# Minibinder changes at the interface with bacterial tRNA-specific adenosine deaminase

The target was a bacterial tRNA-specific adenosine deaminase.

Target sequence: MRASWDEYFMQIAEIVKTRSTCLRRQVGAVIVKDNRIITTGYNGAPSGLKHCTELGGCERERLGVPSGQRHELCRALHAEQNAIIQAAKLGISTDGGTIYITLQPCVICSKMLINAGIKRIVHKGEYPDELSQKILAEAEIEITVMPD

Starting binder sequence: GFEEEMEELFSEAERKVEEYAEENDVDEADADELLDQLKFMRKNFKKAAKLPGFEEDSEEAKFEKDENAEIADFALRKFREENQ

Here is the predicted structure of the unmutated complex.
């Protein structure tokens, strides 16, 4: 029996996740249209900068910042951000796409996904925060939460 | 180089799909679906390799090669499991 397409592409997002260079949390993302992988992304430093793995540690931890604070000090981009940016670099439209993410999107990424034309989000982890749920519903984006 | 290695990776994966489908009488639509995925991935790596700032000896290029190889292998394995 064929596994569902959601299971198939989420497993690919898990493969992408293994390439993450963040020491605290690894995330993978895959944008799909017509059962074709448009782009992939994992959280990591911008191109040309050293990743946390190359620096031997997380900058926020090095500075002693408490968990959950000063996220602007993290040099890494989110997996979904990198997937959208890669599509832009390749000149490939994400409009009408489905994104598979191994963790729930935050409010900022949710806004970016809306403007990228994503119509469906399939993710693992928890439900998005209340504001993310509200704006995604207003944008009529379908959300599927898959069990871990 | 890098581009030649990636072309060989995708060409071999496509050949394996075609051989398996012929040997096992797999529905043409199912085989074409995977072949289409692989061809699209091949097209995308060629675009990426031509972008300004791409360096084939970089860790990023190595990650791209390893990622594509692992995805192609996964896709082929699932195709065989679904059509055995």
């Amino acid at each position: 029996m064929r596994a569902s397409w959601d299971e198939y592409f989420m497993q690919i997002a898990e493969i992408v996740k293994t390439r993450s260079t963040c020491l605290r949390r690894q995330v993978g993302a895959v944008i799909v249209k017509d059962n074709r992988i448009i782009t992939t992304g994992y959280n990591g430093a911008p191109s040309g900068l050293k990743h946390c793995t190359e620096l031997g540690g997380c900058e926020r931890e090095r500075l002693g910042v408490p968990s959950g604070q000063r996220h602007e000090l993290c040099r890494a981009l989110h997996a979904e951000q990198n997937a959208i940016i890669q599509a832009a670099k390749l000149g490939i439209s994400t409009d009408g796409g489905t994104i598979y993410i191994t963790l729930q999107p935050c409010v900022i990424c949710s806004k970016m996904l809306i403007n990228a034309g994503i119509k469906r989000i399939v993710h693992k982890g928890e439900y998005p925060d209340e504001l993310s749920q509200k704006i995604l519903a207003e944008a009529e984006i379908e959300i599927t939460v898959m069990p871990d | 180089g890098f581009e030649e290695e990636m072309e060989e990776l995708f060409s071999e994966a496509e050949r394996k799909v075609e051989e398996y489908a012929e040997e096992n009488d797999v529905d043409e639509a199912d085989a074409d679906e995977l072949l289409d995925q692989l061809k699209f991935m091949r097209k995308n790596f060629k675009k990426a390799a031509k972008l300004p700032g791409f360096e084939e000896d970089s860790e990023e290029a190595k990650f791209e090669k390893d990622e594509n190889a692992e995805i192609a292998d996964f896709a082929l394995r699932k195709f065989r499991e679904e059509n055995q």

All structures and binding effects below were computed, not measured.

## Helix 2 and its neighbours

Round 1 made L34W+K47V in binder helix 2, where L34 grazed target Y8 and K47 lay lightly against target L90 and I92. With these changes in the binder, predicted affinity fell sharply, and the starting design remained the running best. No reliable complex emerged, and such marginal contacts did not explain the loss.

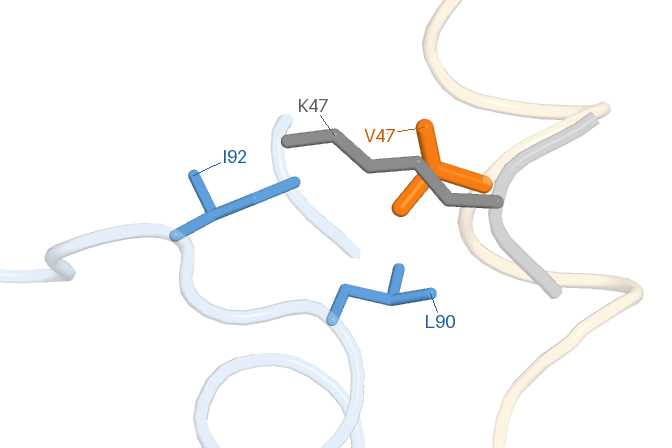
K47V near target L90 and I92, overlaid on the earlier pose, with the old side chain gray, the new one orange and target residues blue. Here and below, any dashes link polar atoms that lie close in one sampled model; the text follows the consensus of the predictions, so the two can differ.

Round 2 tried Q37M+L51G. Binder Q37 hydrogen-bonded to target Y8 and the N35 backbone, while loop residue L51 rested on target K89. Introducing the pair greatly lowered predicted affinity and left the binding mode uncertain. Methionine cannot reproduce the amide's hydrogen bonds and glycine has no side chain to pack, so either could have been responsible.

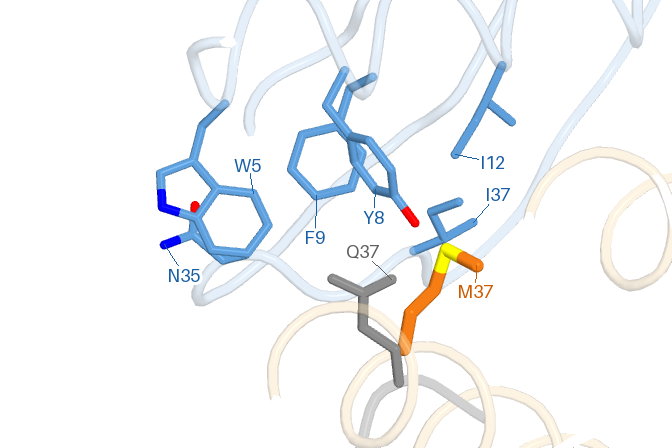
Q37M with target W5, Y8, F9, I12, N35 and I37.

Round 3 combined N44F+E67L+F74V. Binder N44 hydrogen-bonded to the target I38 backbone. In helix 3, E67 met target V16 and hydrogen-bonded to T40, while F74 covered target Y8, Q11, I12 and I15. The variant lost much of its predicted affinity and could not be placed reliably. Removing polar anchors while shrinking a central ring offered several possible causes.

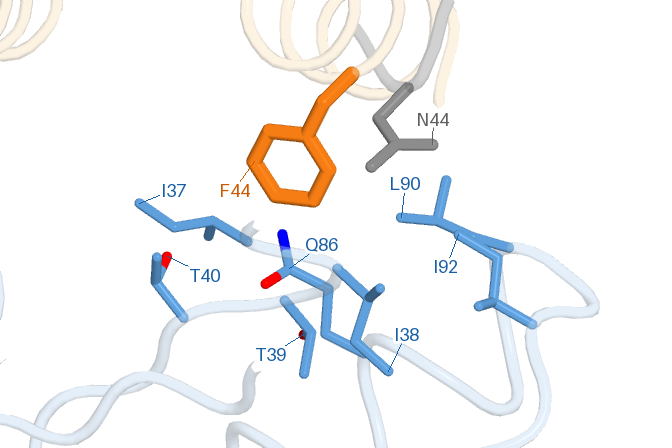
N44F with target I37, I38, T39, T40, Q86, L90 and I92.

## Around target R19 and R36

Round 4 made F63D+D66E in helix 3. Binder F63 lay against target Y42, and D66 made a backbone hydrogen bond with target R19. Grafting the pair onto the running best improved its modelled grip, and both were carried forward. D63 and E66 each formed a salt bridge with R19, and binder E67 now packed against it. D63 also hydrogen-bonded to Y42 while still packing there. Surrounding the positive arginine with carboxylates probably drove the gain.

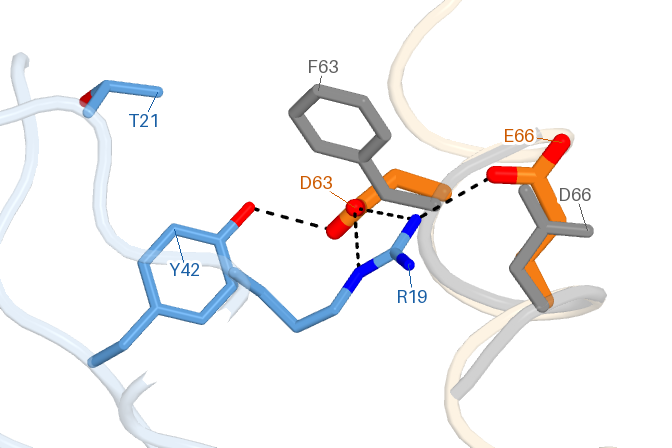
F63D+D66E with target R19, T21 and Y42.

Round 5 tried D36G+E66F+K78M. Binder D36 and E66 formed salt bridges with target R36 and R19, respectively, and K78 leaned on target Y8. By the model's reckoning, this variant bound far more weakly than the running best. G36 offered R36 only a backbone hydrogen bond, F66 merely packed against R19, and M78 stayed on Y8. The lost charge pairs were the likeliest cause, despite a salt bridge gained between binder D30 and target R2.

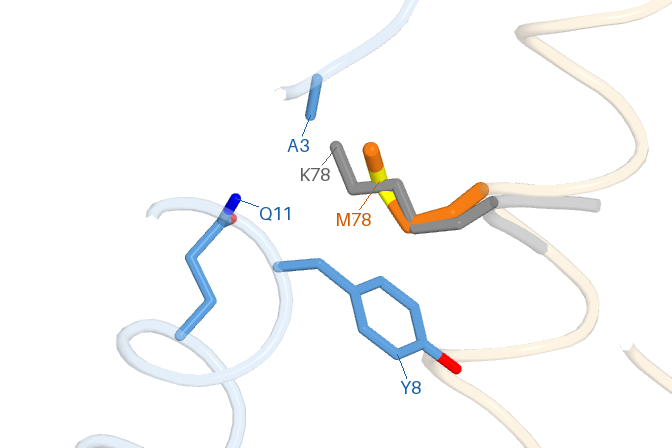
K78M with target A3, Y8 and Q11.

## The phenylalanines of helices 2 and 3

Round 6 paired F74V+E82R. Binder F74 occupied the target patch around Y8 and I12, while E82, near the end of helix 3, had no persistent contact in this design. If tested, the variant was expected to come out far behind the running best. It had no dependable pose. Valine was probably too small to cover the patch, although the charge reversal could have contributed.

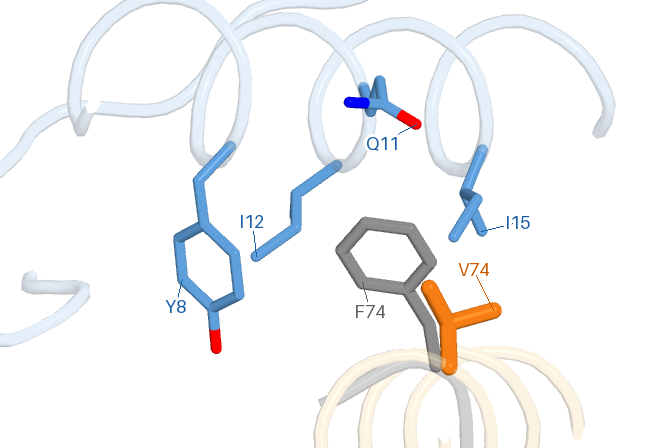
F74V, overlaid on the earlier pose, with target Y8, Q11, I12 and I15.

Round 7 made F40K+K43S in helix 2. Binder F40 lay across target strand residues R36, I37 and I38, whereas K43 made no lasting contact. When the pair went into the binder, predicted affinity dropped steeply and the pose became uncertain. F40K was the stronger suspect, since it put a positive charge beside an arginine and greasy isoleucines.

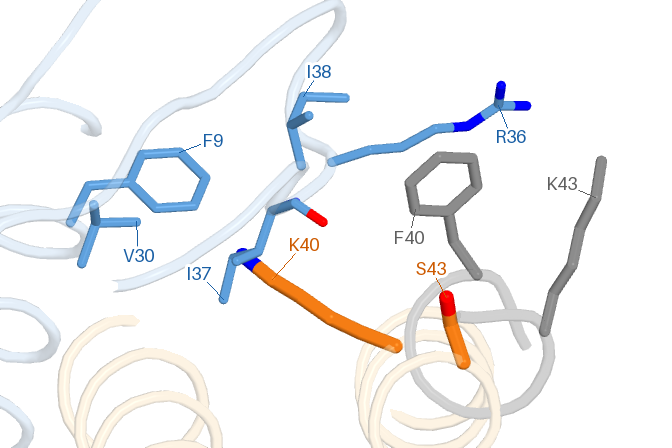
F40K+K43S, overlaid on the earlier pose, with target F9, V30, R36, I37 and I38.

Round 8 combined F40M+K47E+F74Q, replacing the binder's rings on the target strand and the Y8 patch, and the lysine that brushed target L90 and I92. Introducing them lowered predicted affinity severely, with no convincing complex. Flexible side chains may have been poor substitutes for the broad, flat rings, but the individual effects could not be separated.

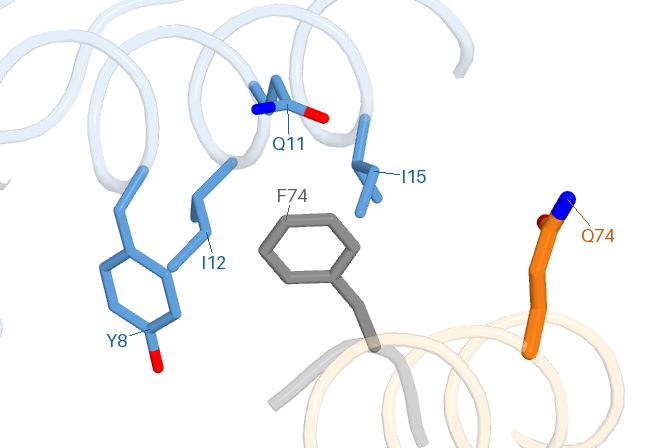
F74Q, overlaid on the earlier pose, with target Y8, Q11, I12 and I15.

## Helix 3 along target I15, R19 and Y42

Round 9 tried E64Y+E70L. Binder E64 only skimmed target Q86, and E70 formed a salt bridge with target R19. The variant gained predicted affinity and became the running best. Y64 remained marginal, while L70 packed against target I15. Elsewhere, binder E33 and E60 gained salt bridges with target R2 and K89, respectively, and binder K47 settled on target I92. With D63 and E66 already serving R19, position 70 was plausibly better used for hydrophobic contact.

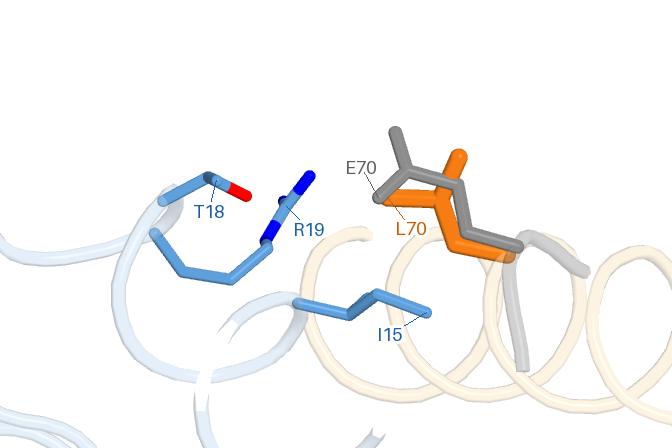
E70L with target I15, T18 and R19.

Round 10 made E67D+E82L. Binder E67 reached target V16 and T40, while E82 now lay against target R2 and hydrogen-bonded to the A3 backbone. Grafting these onto the running best loosened its modelled grip. The shorter D67 paired with R19 instead, and L82 touched target M1. Binder D63 lost its hold on Y42, and E33 its bridge to R2. Another acid on R19 apparently did not repay these losses.

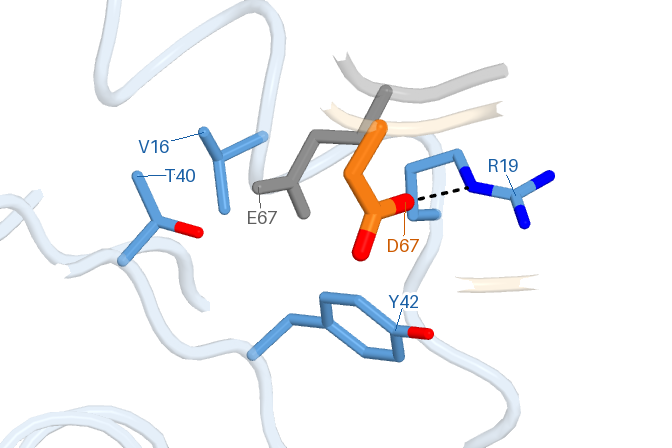
E67D with target V16, R19, T40 and Y42.

Round 11 tried D63F+L70M. Binder D63 engaged target R19 and Y42, and L70 rested on target I15. The model rated this variant a weaker binder than the running best. M70 preserved the I15 contact, but F63 scarcely reached R19 or Y42. In line with round 4, this suggested that position 63 benefited more from a carboxylate than from a ring.

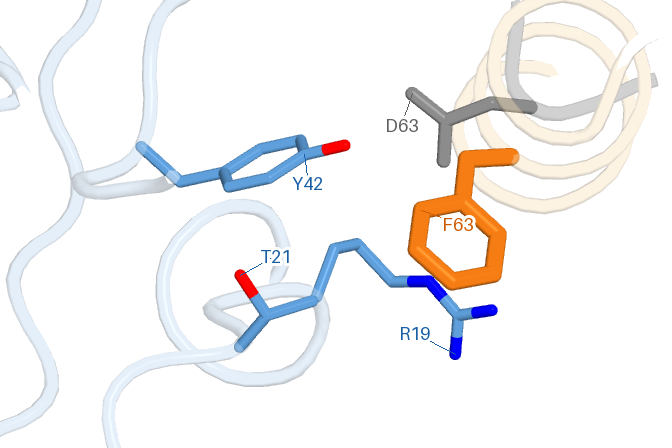
D63F with target R19, T21 and Y42.

## The Y8 patch and surrounding contacts

Round 12 combined E59D+F74Y+E82R. Binder E59 sat near the like-charged target E54, F74 covered the Y8 patch, and E82 contacted target R2 and A3. In a test, the variant was expected to come out about level with the running best, and it was not adopted. Y74 retained the phenylalanine's contacts, as suited a similar ring. D59 made no stable contact, while R82 brought a positive charge near R2, so opposing effects may have cancelled. Tolerance of E82R here pointed to F74V as the main problem in round 6.

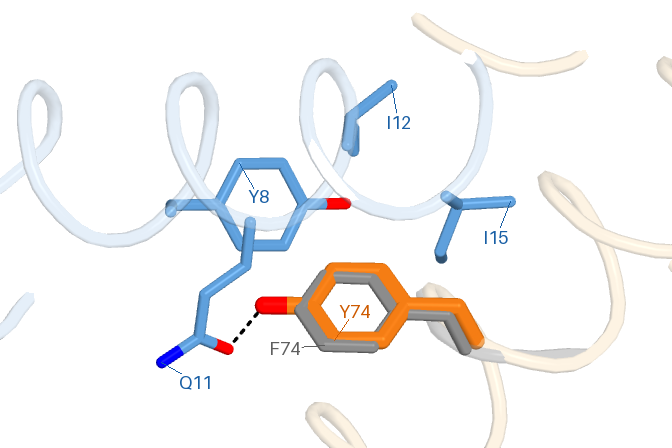
F74Y with target Y8, Q11, I12 and I15.

Round 13 made L51W+E66Y. Binder L51 packed against target K89, and E66 paired with target R19. With both changes in place, predicted affinity fell. W51 still met K89, whereas Y66 lay against R19 without a salt bridge. As in round 5, an aromatic at position 66 seemed not to replace the charge, though the bulkier tryptophan may also have mattered.

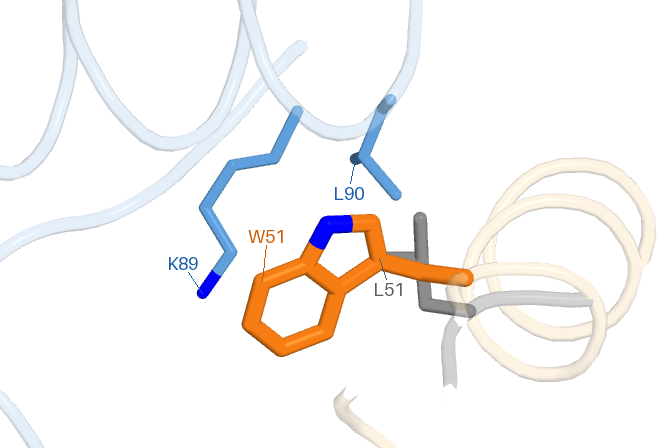
L51W with target K89 and L90.

Round 14 tried D63N+E67D, altering the binder's links to target R19 and Y42, and to V16 and T40. Introducing the pair lowered predicted affinity. Neutral N63 kept only a hydrogen bond to R19, and D67 again left V16 and T40 for R19. New hydrogen bonds from binder E59 and K78 to target H51 and Q11 did not compensate. Charge at 63 and reach at 67 both plausibly mattered.

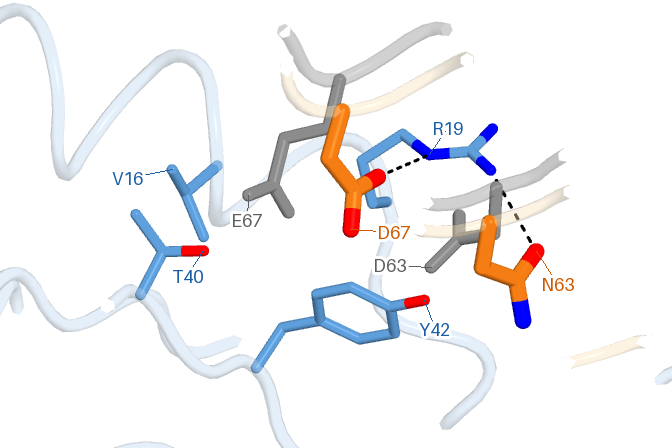
D63N+E67D with target V16, R19, T40 and Y42.

Round 15 made N44E+F74R. Binder N44 hydrogen-bonded to the backbone of target I37 and I38, and F74 lay on the Y8 patch. The variant lost heavily in predicted affinity and had no trustworthy pose. Glutamate cannot donate a hydrogen bond as asparagine does, and arginine brought charge to a largely hydrophobic surface, so both were plausible causes.

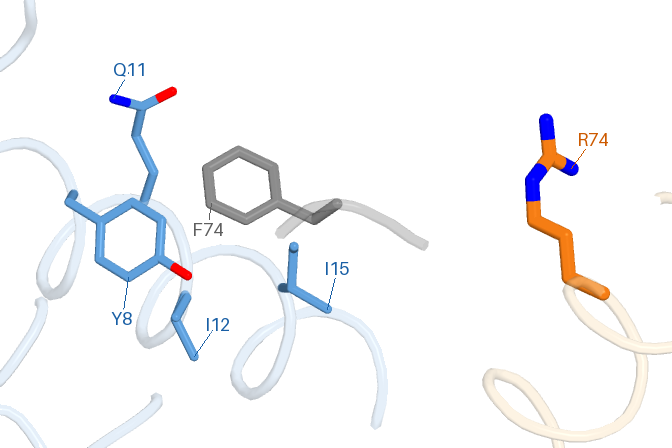
F74R, overlaid on the earlier pose, with target Y8, Q11, I12 and I15.

Round 16 combined F45S+A72I+K78A. Binder F45 in helix 2 and A72 in helix 3 had no regular target contact, and K78 now only grazed target Y8 and Q11. Grafting the set onto the running best tightened its modelled grip, and all three were kept. A78 packed against Y8, while S45 and I72 stayed off the target. A small, helix-favouring alanine may have fitted more snugly, but the other changes could have acted through the binder's own fold.

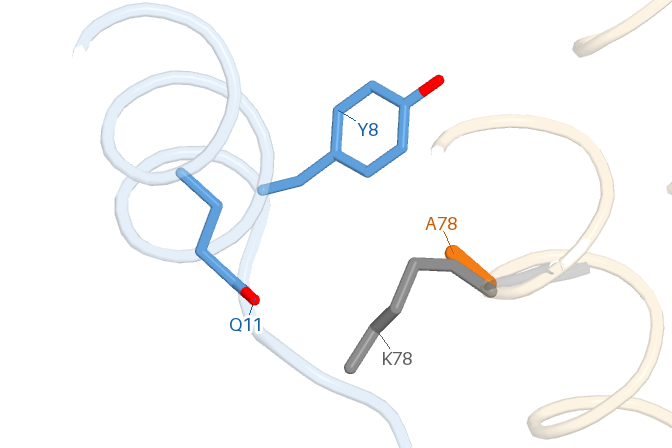
K78A with target Y8 and Q11.

Round 17 tried K47P+Y64H+F74W. Binder K47 packed against target L90 and I92, Y64 skimmed target Q86, and F74 covered the Y8 patch. By the model's reckoning, the variant was a much weaker binder. W74 kept the patch contacts, but P47 only brushed L90 and H64 made no steady contact. Binder Q37 shifted from Y8 toward the target strand, N44 lost its bond to I38, and L70 left I15. Proline may have distorted helix 2, or the larger ring may have displaced the binder.

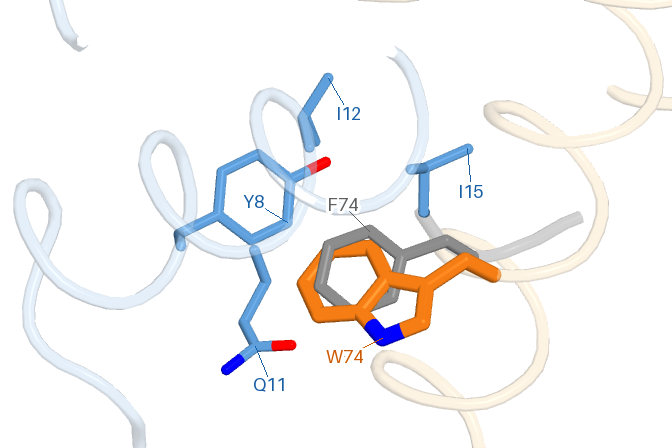
F74W with target Y8, Q11, I12 and I15.

## What the target wants from a binder

The best design came from round 16 and carried F45S+F63D+E64Y+D66E+E70L+A72I+K78A. It was predicted to bind far better than the starting design, with a confidently modelled interface.

Final binder sequence: GFEEEMEELFSEAERKVEEYAEENDVDEADADELLDQLKFMRKNSKKAAKLPGFEEDSEEAKDYKEENALIIDFALRAFREENQ

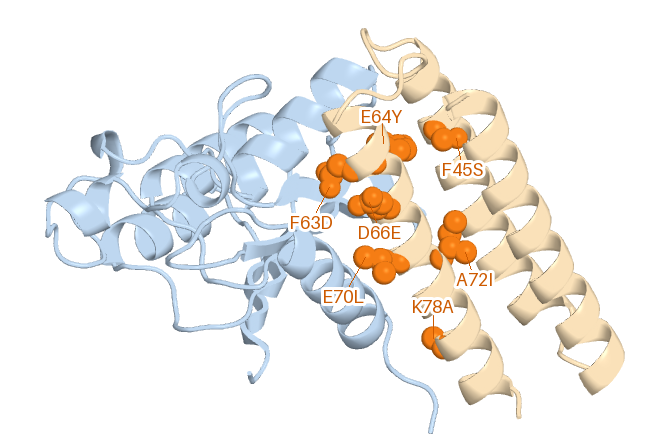
The final complex, with the target pale blue, the binder pale orange and side chains differing from the start as orange spheres.

Because changes always came in groups, preferences at single positions remained inferences. The predictions favoured a hydrophobic centre, with phenylalanine or tyrosine at binder position 74 on target Y8, Q11, I12 and I15, and binder F40 on the target strand. Around these, binder L70, I71 and A78 met target I15, I12 and Y8, while K47 and L51 packed against target residues from K89 to I92.

The predictions also favoured acids facing the target's positive charges, especially binder D63 and E66 at R19. Binder D36 paired with target R36, E60 with K89, and D30, E33 and E82 with R2, although position 82 appeared tolerant. Binder Q37, N44 and the full-length E67 supplied hydrogen bonds to target Y8, the strand backbone and T40, respectively.

The predictions argued against small, flexible polar or oversized side chains at binder position 74, replacing F40 or N44, neutralising 63 or 66, shortening E67, and placing proline within helix 2.